# Shaping a minibinder against ribosomal protein uL6m

The target is large ribosomal subunit protein uL6m from Saccharomycetales.

Target sequence: MSFIQRRLLSQTLFLRSQVGSLPLYISPEVQVSINALSMPRIIRKGRTSMNISQNITVKGPKGELSVEVPDFLHLDKDEKHGKINVTVQNSEDKHQRSMWGTVRSLINNHIIGVTEGHLAVLRFVGTGYRAQLENDGKFVNVKVGASIKQGLDVPEGIVVKTPAPTSLIIEGCNKQQVLLFAAKLRKFHPPEPYKGKGIYVNDETIKLKDKKIK

Starting binder sequence: MTEEEIYDLFDKFVEEEGDDPNMDPDEIQNMVLKFILQNPGVSLDEFVYLLYYFRFRYLDKYQ

Structure prediction before any mutation:
């Protein structure tokens, strides 16, 4: 098999062999269902569009989450064996095959979220930069050199911890919600490119710049 | 920021970062997260829709 055939086979094997073949495993405590949306939405950009018309609900010990999915997405549930296969209406359609993996990953993240949870870690880099929890953990005070008080209320479904003044842990069931709250806190002082001061999310890094020339 | 402005900004971001038609779902999520870190004004629904949009929009690029 030539190098070109190996590369093409690898791509084709991934797309073709994984659609409907990678089941999601759930514990007995987890329930997954799919229902039509009352108000479908269309995502458009240029000549591309996708009809978001279904809602998948994932219920487990830590909570209940949902995700809106395209009209062509189906669930094949094998409750006896604790398996769920995510499938698409037309597996030969390039767009449907591509979306299968993304939707499966989102559902899997929800399964993990309602059983184990998700987290993000913030690092405060800079002299005196830190986070403080206030209002019994319901408010995050962000100290990054501003003269005024800065911070955010902790939204429903999110728990925040400070194992150290320069470290913040954000926990929740919804991975996207956790990451979005992390991003909102980072906005108070994103990493700046000259000294690298700011708030970093997880393993985020930046490239440092040289000094400005007059 | 409007939904159209978000997708336009995202398109510019992807152009600068580069894309790979073989990106797996975790790589796509990390790409969109990088955009969200720079643009945290998007909603939770828009975060999810950008995951869908990236696949749907950039798959056609390789025709």
């Amino acid at each position: 098999m030539s190098f070109i055939q190996r590369r093409l086979l690898s791509q084709t094997l991934f797309l073709r062999s994984q659609v409907g073949s990678l089941p999601l495993y759930i514990s007995p405590e987890v329930q997954v269902s799919i229902n039509a949306l009352s108000m479908p939405r269309i995502i458009r950009k240029g000549r591309t569009s996708m009809n978001i018309s279904q809602n998948i609900t994932v219920k487990g010990p830590k909570g209940e989450l949902s995700v809106e999915v395209p009209d062509f997405l189906h669930l094949d549930k094998d409750e006896k064996h604790g398996k769920i296969n995510v499938t698409v209406q037309n597996s030969e359609d390039k767009h449907q095959r591509s979306m299968w993996g993304t939707v499966r990953s989102l559902i899997n993240n929800h399964i993990i979220g309602v059983t184990e949870g998700h987290l993000a870690v913030l690092r405060f880099v800079g002299t005196g930069y830190r986070a403080q929890l206030e209002n019994d953990g319901k408010f995050v005070n962000v100290k990054v050199g501003a003269s005024i008080k800065q911070g955010l209320d902790v939204p429903e479904g999110i728990v925040v911890k400070t194992p150290a003044p320069t470290s913040l842990i954000i926990e929740g069931c919804n991975k996207q919600q956790v990451l979005l709250f992390a991003a909102k806190l980072r906005k108070f002082h994103p990493p700046e490119p000259y000294k690298g001061k700011g708030i970093y999310v997880n393993d985020e890094t930046i490239k440092l710049k040289d000094k400005k020339i007059k | 920021m409007t939904e159209e402005e978000i997708y336009d900004l995202f398109d510019k971001f992807v152009e600068e970062e580069g894309d790979d038609p073989n990106m797996d779902p975790d790589e796509i999520q990390n790409m969109v997260l990088k955009f969200i870190l720079q643009n945290p004004g998007v909603s939770l629904d828009e975060f999810v829709y950008l995951l869908y949009y990236f696949r749907f929009r950039y798959l056609d690029k390789y025709q």

All structures and binding effects here are computed, so however reasonable they look, none is a measurement.

## The aromatic residues of helix 3

Step 1 makes Y52E and F56L in the binder's third helix. Y52 lies against target I43, M50, I52, M99, T102, V103 and L106 and hydrogen-bonds to the E68 backbone, while binder F56 rests on target T48, S49, M50 and H95. The pair is computed to be strongly unfavorable. The binder can no longer be placed reliably, plausibly because a carboxylate is costly to bury in such a hydrophobic patch. The starting design remains the current lead, on which each step builds until something outscores it.

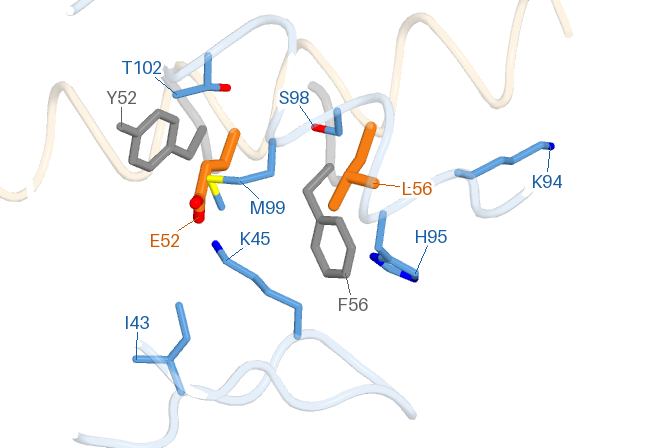
Y52E and F56L near target I43, H95, M99 and T102, with old side chains gray, new ones orange and target residues blue. These views use one predicted model apiece and draw its polar contacts as dashes; the text follows the consensus of the predictions, so the two can differ.

## Helix 2 and the surface around target K175

Step 2 combines Q29E in helix 2 with Y53M in helix 3. Q29 leans on target K175 and hydrogen-bonds to Q176, and Y53 touches target K45. The modelled interface improves greatly, and both mutations enter the current lead.

In a shifted pose, E29 forms a salt bridge with target K175 and a hydrogen bond with N109, while M53 has no lasting partner. Binder Y52 gains a hydrogen bond to target H95, and binder E3 pairs with target K45. Matching the charge of K175 is an attractive explanation, but removing the ring at position 53 may matter as much.

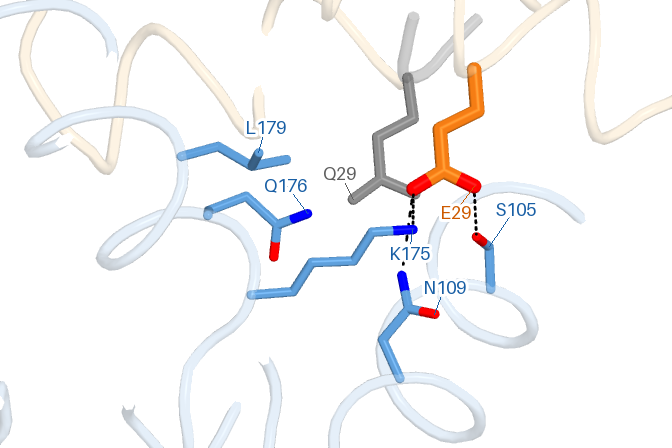
Q29E among target S105, N109, K175 and Q176.

Step 3 tries I28F and E29M, changing a helix 2 contact with target F14 and the glutamate that holds target N109 and K175. The predicted effect is negative. The binder shifts, F28 finds no stable contact, and M29 settles on target S105 and L106. Nonpolar packing seems a poor substitute for the polar links, though F28 may share the blame.

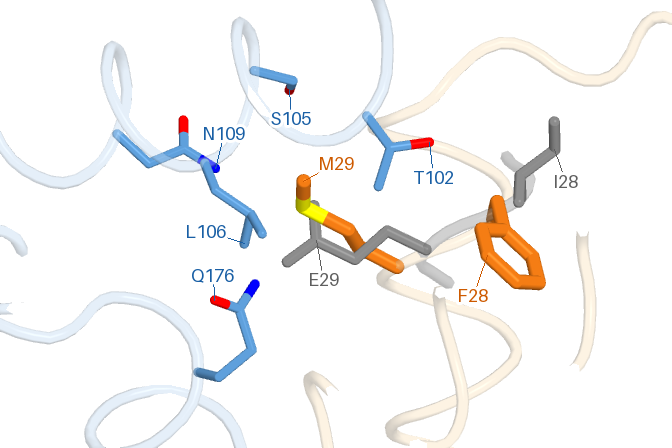
E29M and I28F near target S105, L106 and N109, with the old binder superimposed on the new pose.

In step 4, M23W replaces a loop residue that grazes target F14, and E29H replaces the partner of target N109 and K175. This design scores far below the current lead. W23 only brushes target Q18. H29 touches target S105 and hydrogen-bonds to N109 and Q176, but the link to K175 is gone, which may account for part of the drop.

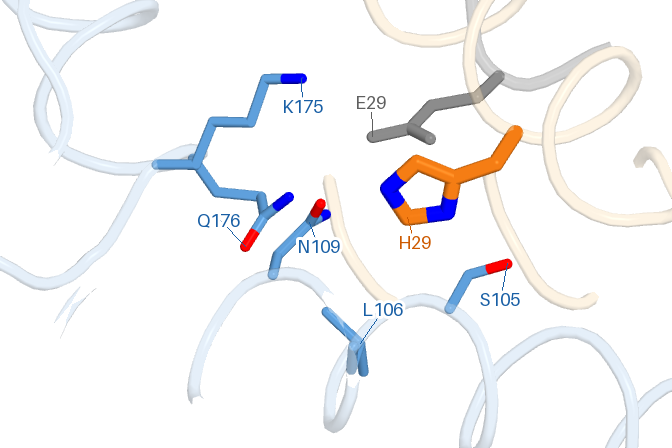
E29H beside target S105, N109, K175 and Q176.

## Helix 3 and the turn leading into it

Step 5 alters both ends of helix 3 with F47K and D60E. F47 sits against target Q176, and D60 forms a salt bridge with target K94. By the model, the result is much less likely to bind. It adopts a different pose, with K47 still on target Q176 and E60 against target H95, without the bridge. Either a charge at a packing position or the longer acid could be responsible.

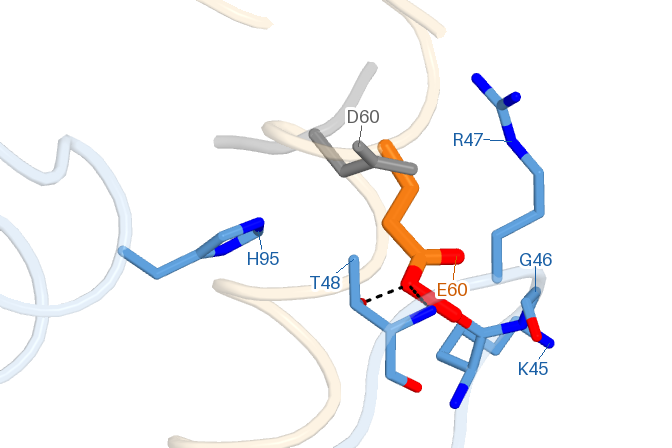
D60E near target K45, T48 and H95, with the old binder overlaid on the new pose.

Step 6 pairs E29S with Y52V. E29 holds target N109 and K175, while Y52 now nestles among target M50, S98, M99 and T102, with hydrogen bonds to H95 and, through its backbone, S98. The modelled interface deteriorates sharply. No dependable pose emerges, perhaps because both side chains are too short to reach their former partners.

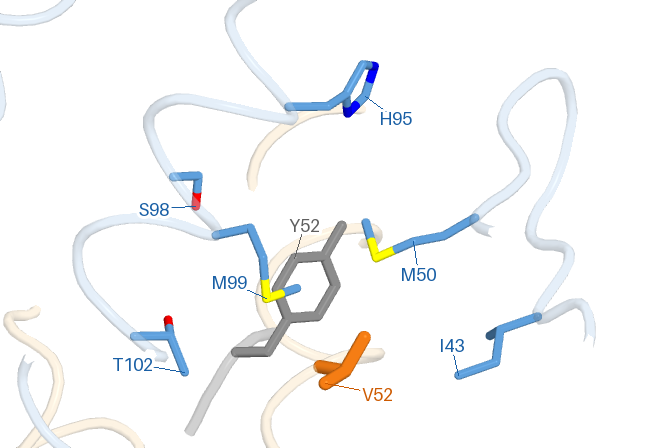
Y52V with target M50, H95, S98, M99 and T102.

Step 7 makes Q38L at the end of helix 2 and V42I in the following loop, where the old residues only skim target R186 and L180, respectively. The predicted effect is strongly negative. L38 grazes target K187 and I42 still grazes L180, so the local contacts explain little. The pose does shift, however, and binder Y52 loses its hydrogen bond to target H95.

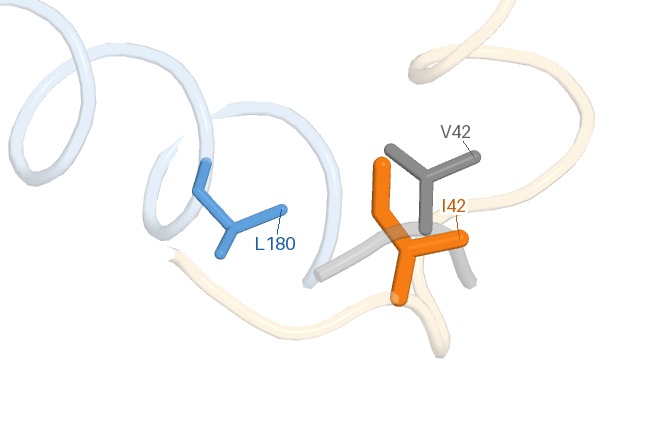
V42I next to target L180.

Step 8 introduces Y52R and F56K. Y52 occupies the patch around target M50 and M99, and F56 lies on target K94 and H95 with a backbone hydrogen bond to S98. The variant scores far below the current lead. R52 retains target M99 and makes a backbone hydrogen bond to T102, while K56 touches only target H95. Flexible cations probably cover this surface poorly, and target K94 may repel them.

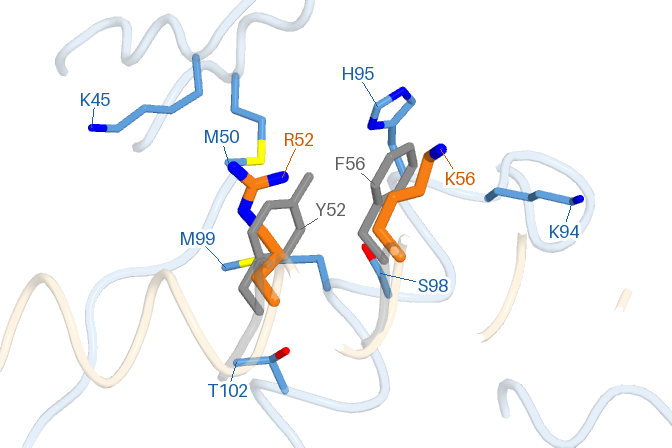
Y52R and F56K facing target M50, K94, H95, M99 and T102.

Step 9 tests Q38F, at the glancing contact with target R186, and F56Y, on the ring beside target K94 and H95. Together they are computed to be highly unfavorable. F38 remains peripheral, but Y56 lies against target K45, T48, M50 and H95 in a shifted pose, and binder Y52 returns to the target E68 backbone. This resembles the starting arrangement, so the added hydroxyl may be steering helix 3 back to its earlier seat.

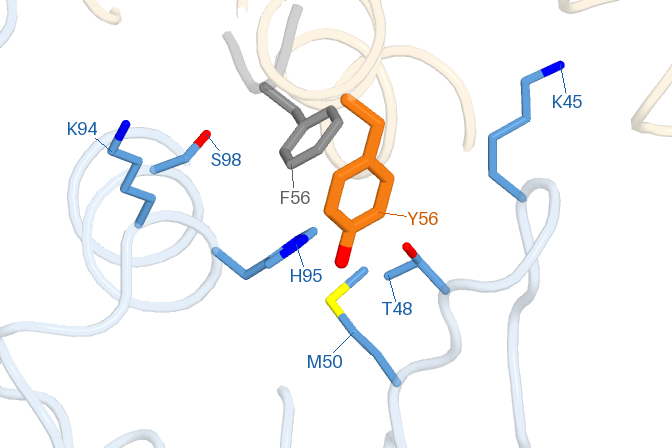
F56Y among target K45, T48, M50 and H95.

## The ends of helix 2 and binder position 56

Step 10 brings P25G and L37I to opposite ends of helix 2. P25 touches target F14, while L37 fits against target A183, R186 and V201, with a backbone hydrogen bond to R186. The predicted effect is about neutral, and the current lead stays. G25 has no steady partner, and I37 moves onto target L180, A183 and K187, its backbone now bonding to K187. As the pose shifts, binder E3 and Y7 pick up target R41, so gains may offset losses.

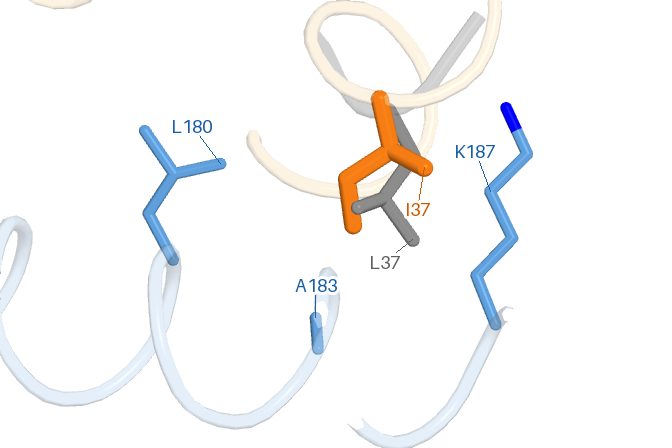
L37I near target L180, A183 and K187, with the old binder superimposed on the new pose.

Step 11 combines P40E with F56L. The loop proline rests on target A183, K184 and K187, and F56 on target K94 and H95. The model makes this design less likely to bind. E40 forms a salt bridge with target K187 but gives up A183 and K184, whereas L56 keeps the ring's contacts and adds packing on target S98. The exposed ion pair may not repay the loss of proline's fit and rigidity.

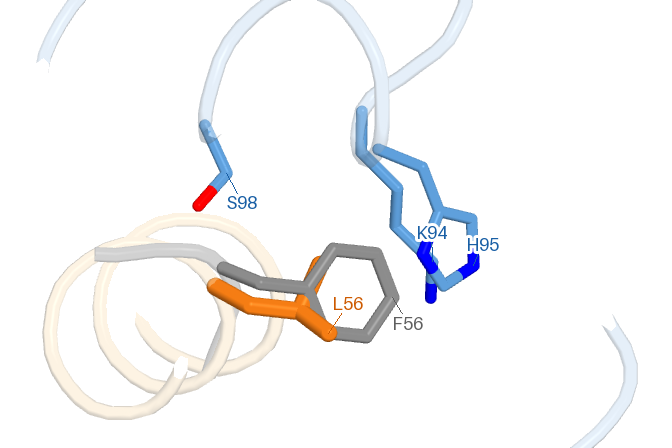
F56L beside target K94, H95 and S98.

Step 12 combines P25E with F56L, replacing the proline on target F14 and the ring on target K94 and H95. The predicted effect is positive, and this becomes the current lead. E25 just reaches target S105, L56 again fits against target K94, H95 and S98, and binder F47 regains target L179. Leucine may suit this helical surface, although neither mutation is tested alone. The result also points to Y52E and P40E as the likelier liabilities in steps 1 and 11.

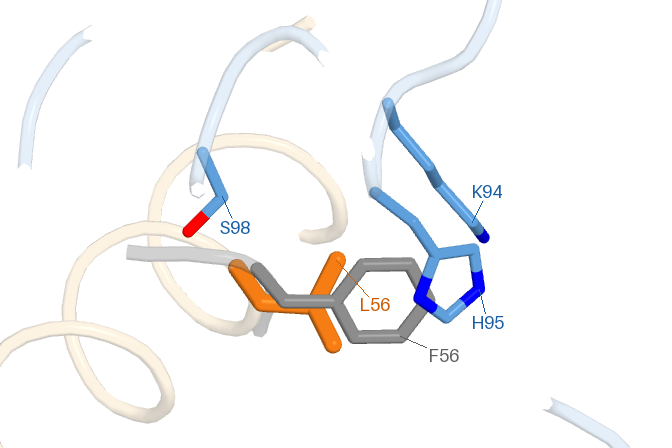
F56L against target K94, H95 and S98.

## The packing faces of helices 2 and 3

Step 13 makes S43M, in the loop skirting target L180, and Y52S, at the ring covering target M50, S98, M99 and T102. The modelled interface deteriorates severely. M43 makes no persistent contact. In a shifted pose, S52 hydrogen-bonds with target S98, M99 and T102 but loses M50 and H95. As with the other replacements of Y52, the likely lesson is that polar groups cannot stand in for the ring's bulk.

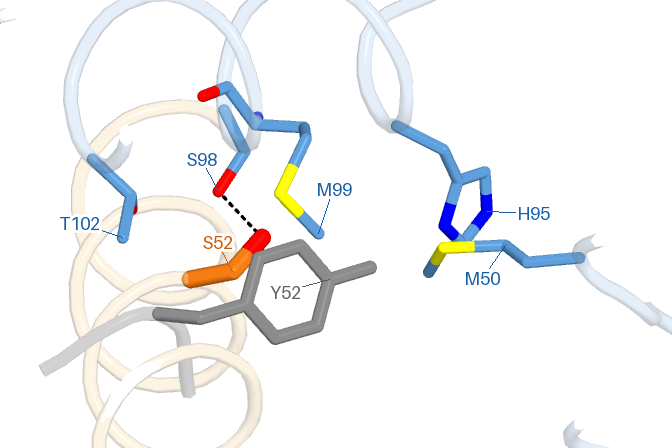
Y52S with target M50, H95, S98, M99 and T102.

Step 14 enlarges two side chains through L37Y and V48L. L37 contacts target A183, R186 and V201, and V48 in helix 3 contacts target L106. The design scores below the current lead. Y37 keeps the same partners and L48 adds target Q176, so the contacts do not explain the decline, though crowding is possible.

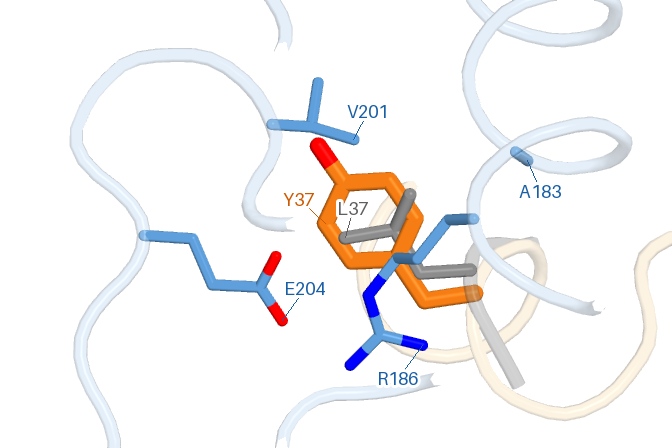
L37Y near target A183, R186, V201 and E204.

Step 15 tries L33M in helix 2, facing target L179, and L59F in helix 3, facing target K94, R97 and S98. The variant scores about level with the current lead and is not carried forward. M33 stays on target L179, and F59 keeps target R97 and S98 but leaves K94. Both positions appear to tolerate another hydrophobic shape.

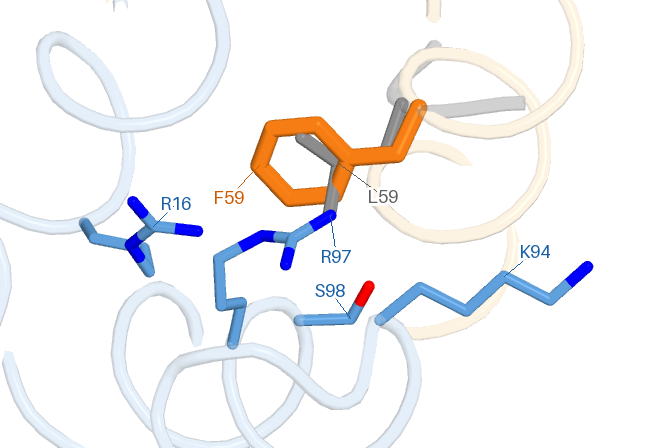
L59F near target R16, K94, R97 and S98.

In step 16, L37V shortens the residue on target A183, R186 and V201, and R55Y replaces an arginine lying along target S98, G101 and T102. The combination is computed to be unfavorable. Y55 keeps those partners, adds target F14 and L15, and hydrogen-bonds to S105. Meanwhile V37 loses target A183, and binder E29 loses a hydrogen bond it had acquired to target S105. The tyrosine's wider reach may not make up for these losses.

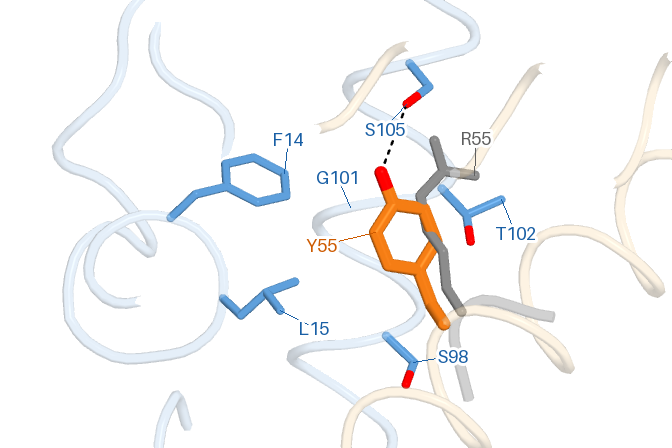
R55Y among target F14, L15, S98, G101, T102 and S105.

## Around target S105, Q176 and H95

Step 17 makes E25D and E29Q in helix 2. E25 lightly touches target S105, while E29 hydrogen-bonds to target S105 and N109 and forms the salt bridge with K175. Predicted binding is essentially unchanged, so the current lead is kept. D25 hydrogen-bonds to target S105, and Q29 to target S105, N109 and K175. With D25 present, a neutral amide apparently serves, which cautions against crediting step 2 to charge alone.

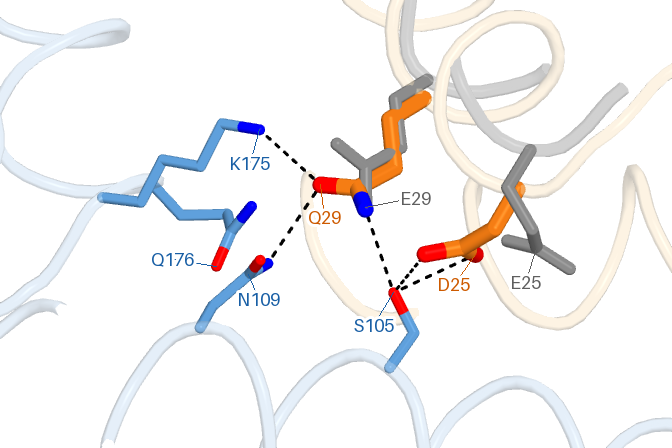
E29Q and E25D with target S105, N109, K175 and Q176.

Step 18 places L44N and L56H in helix 3. L44 lies against target Q176 and Q177, and L56 against target K94, H95 and S98. This binder is far less likely to bind, by the model. N44 hydrogen-bonds to target Q176 but leaves Q177, and H56 loses target H95. These target residues are polar, yet their carbon surfaces seem better matched by leucine.

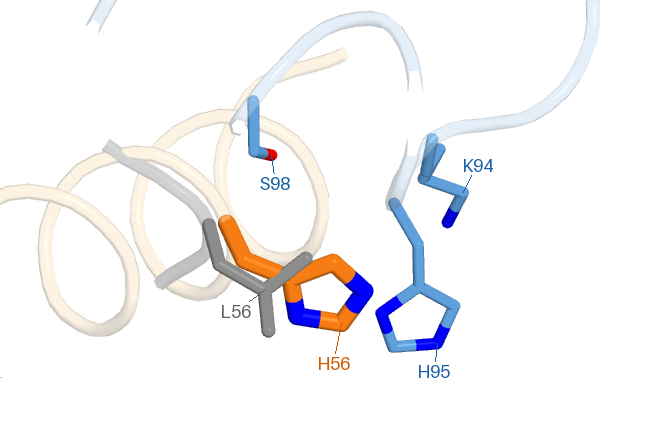
L56H beside target K94, H95 and S98.

## The whole interface

The best design comes from step 12 and carries P25E, Q29E, Y53M and F56L. It scores far above the start, and its interface is predicted with confidence.

Final binder sequence: MTEEEIYDLFDKFVEEEGDDPNMDEDEIENMVLKFILQNPGVSLDEFVYLLYMFRLRYLDKYQ

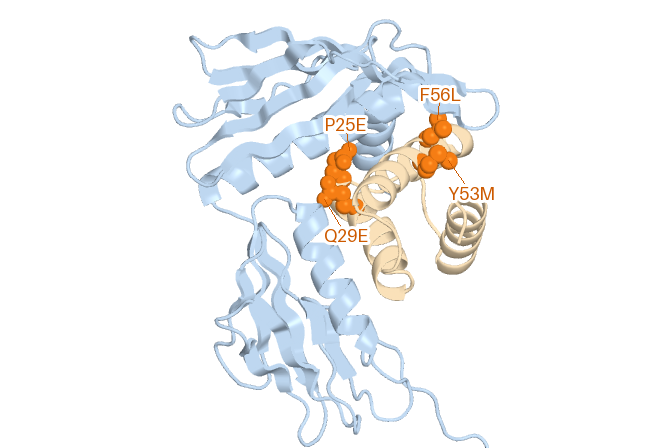
The final complex, with the target pale blue, the binder pale orange and side chains that differ from the start as orange spheres.

Since the mutations come in pairs, preferences at single positions are inferences. In helix 3, the predictions favor a tyrosine at 52, whose ring covers target M50, S98, M99 and T102 and whose hydroxyl can bond to H95. Nearby, binder R55, L56 and L59 follow the target helix from K94 to T102, and binder D60 pairs with target K94. Leucine suits position 56, while 59 also accepts phenylalanine.

At binder position 29, they favor a polar side chain that reaches both target N109 and K175: glutamate, or glutamine alongside D25. Against the target helix running from Q176 to K187, they favor nonpolar packing from binder L33, L37, P40, L44 and F47, with methionine tolerated at 33 and isoleucine at 37.

The predictions disfavor designs with small or charged residues at 52, with lysine, histidine or tyrosine at 56, or with polar replacements at 40, 44 and 47. Added hydrophobic bulk at peripheral positions such as 23, 38, 42 and 43 shows no predicted benefit, and a new hydrogen bond or salt bridge seldom appears to repay lost packing.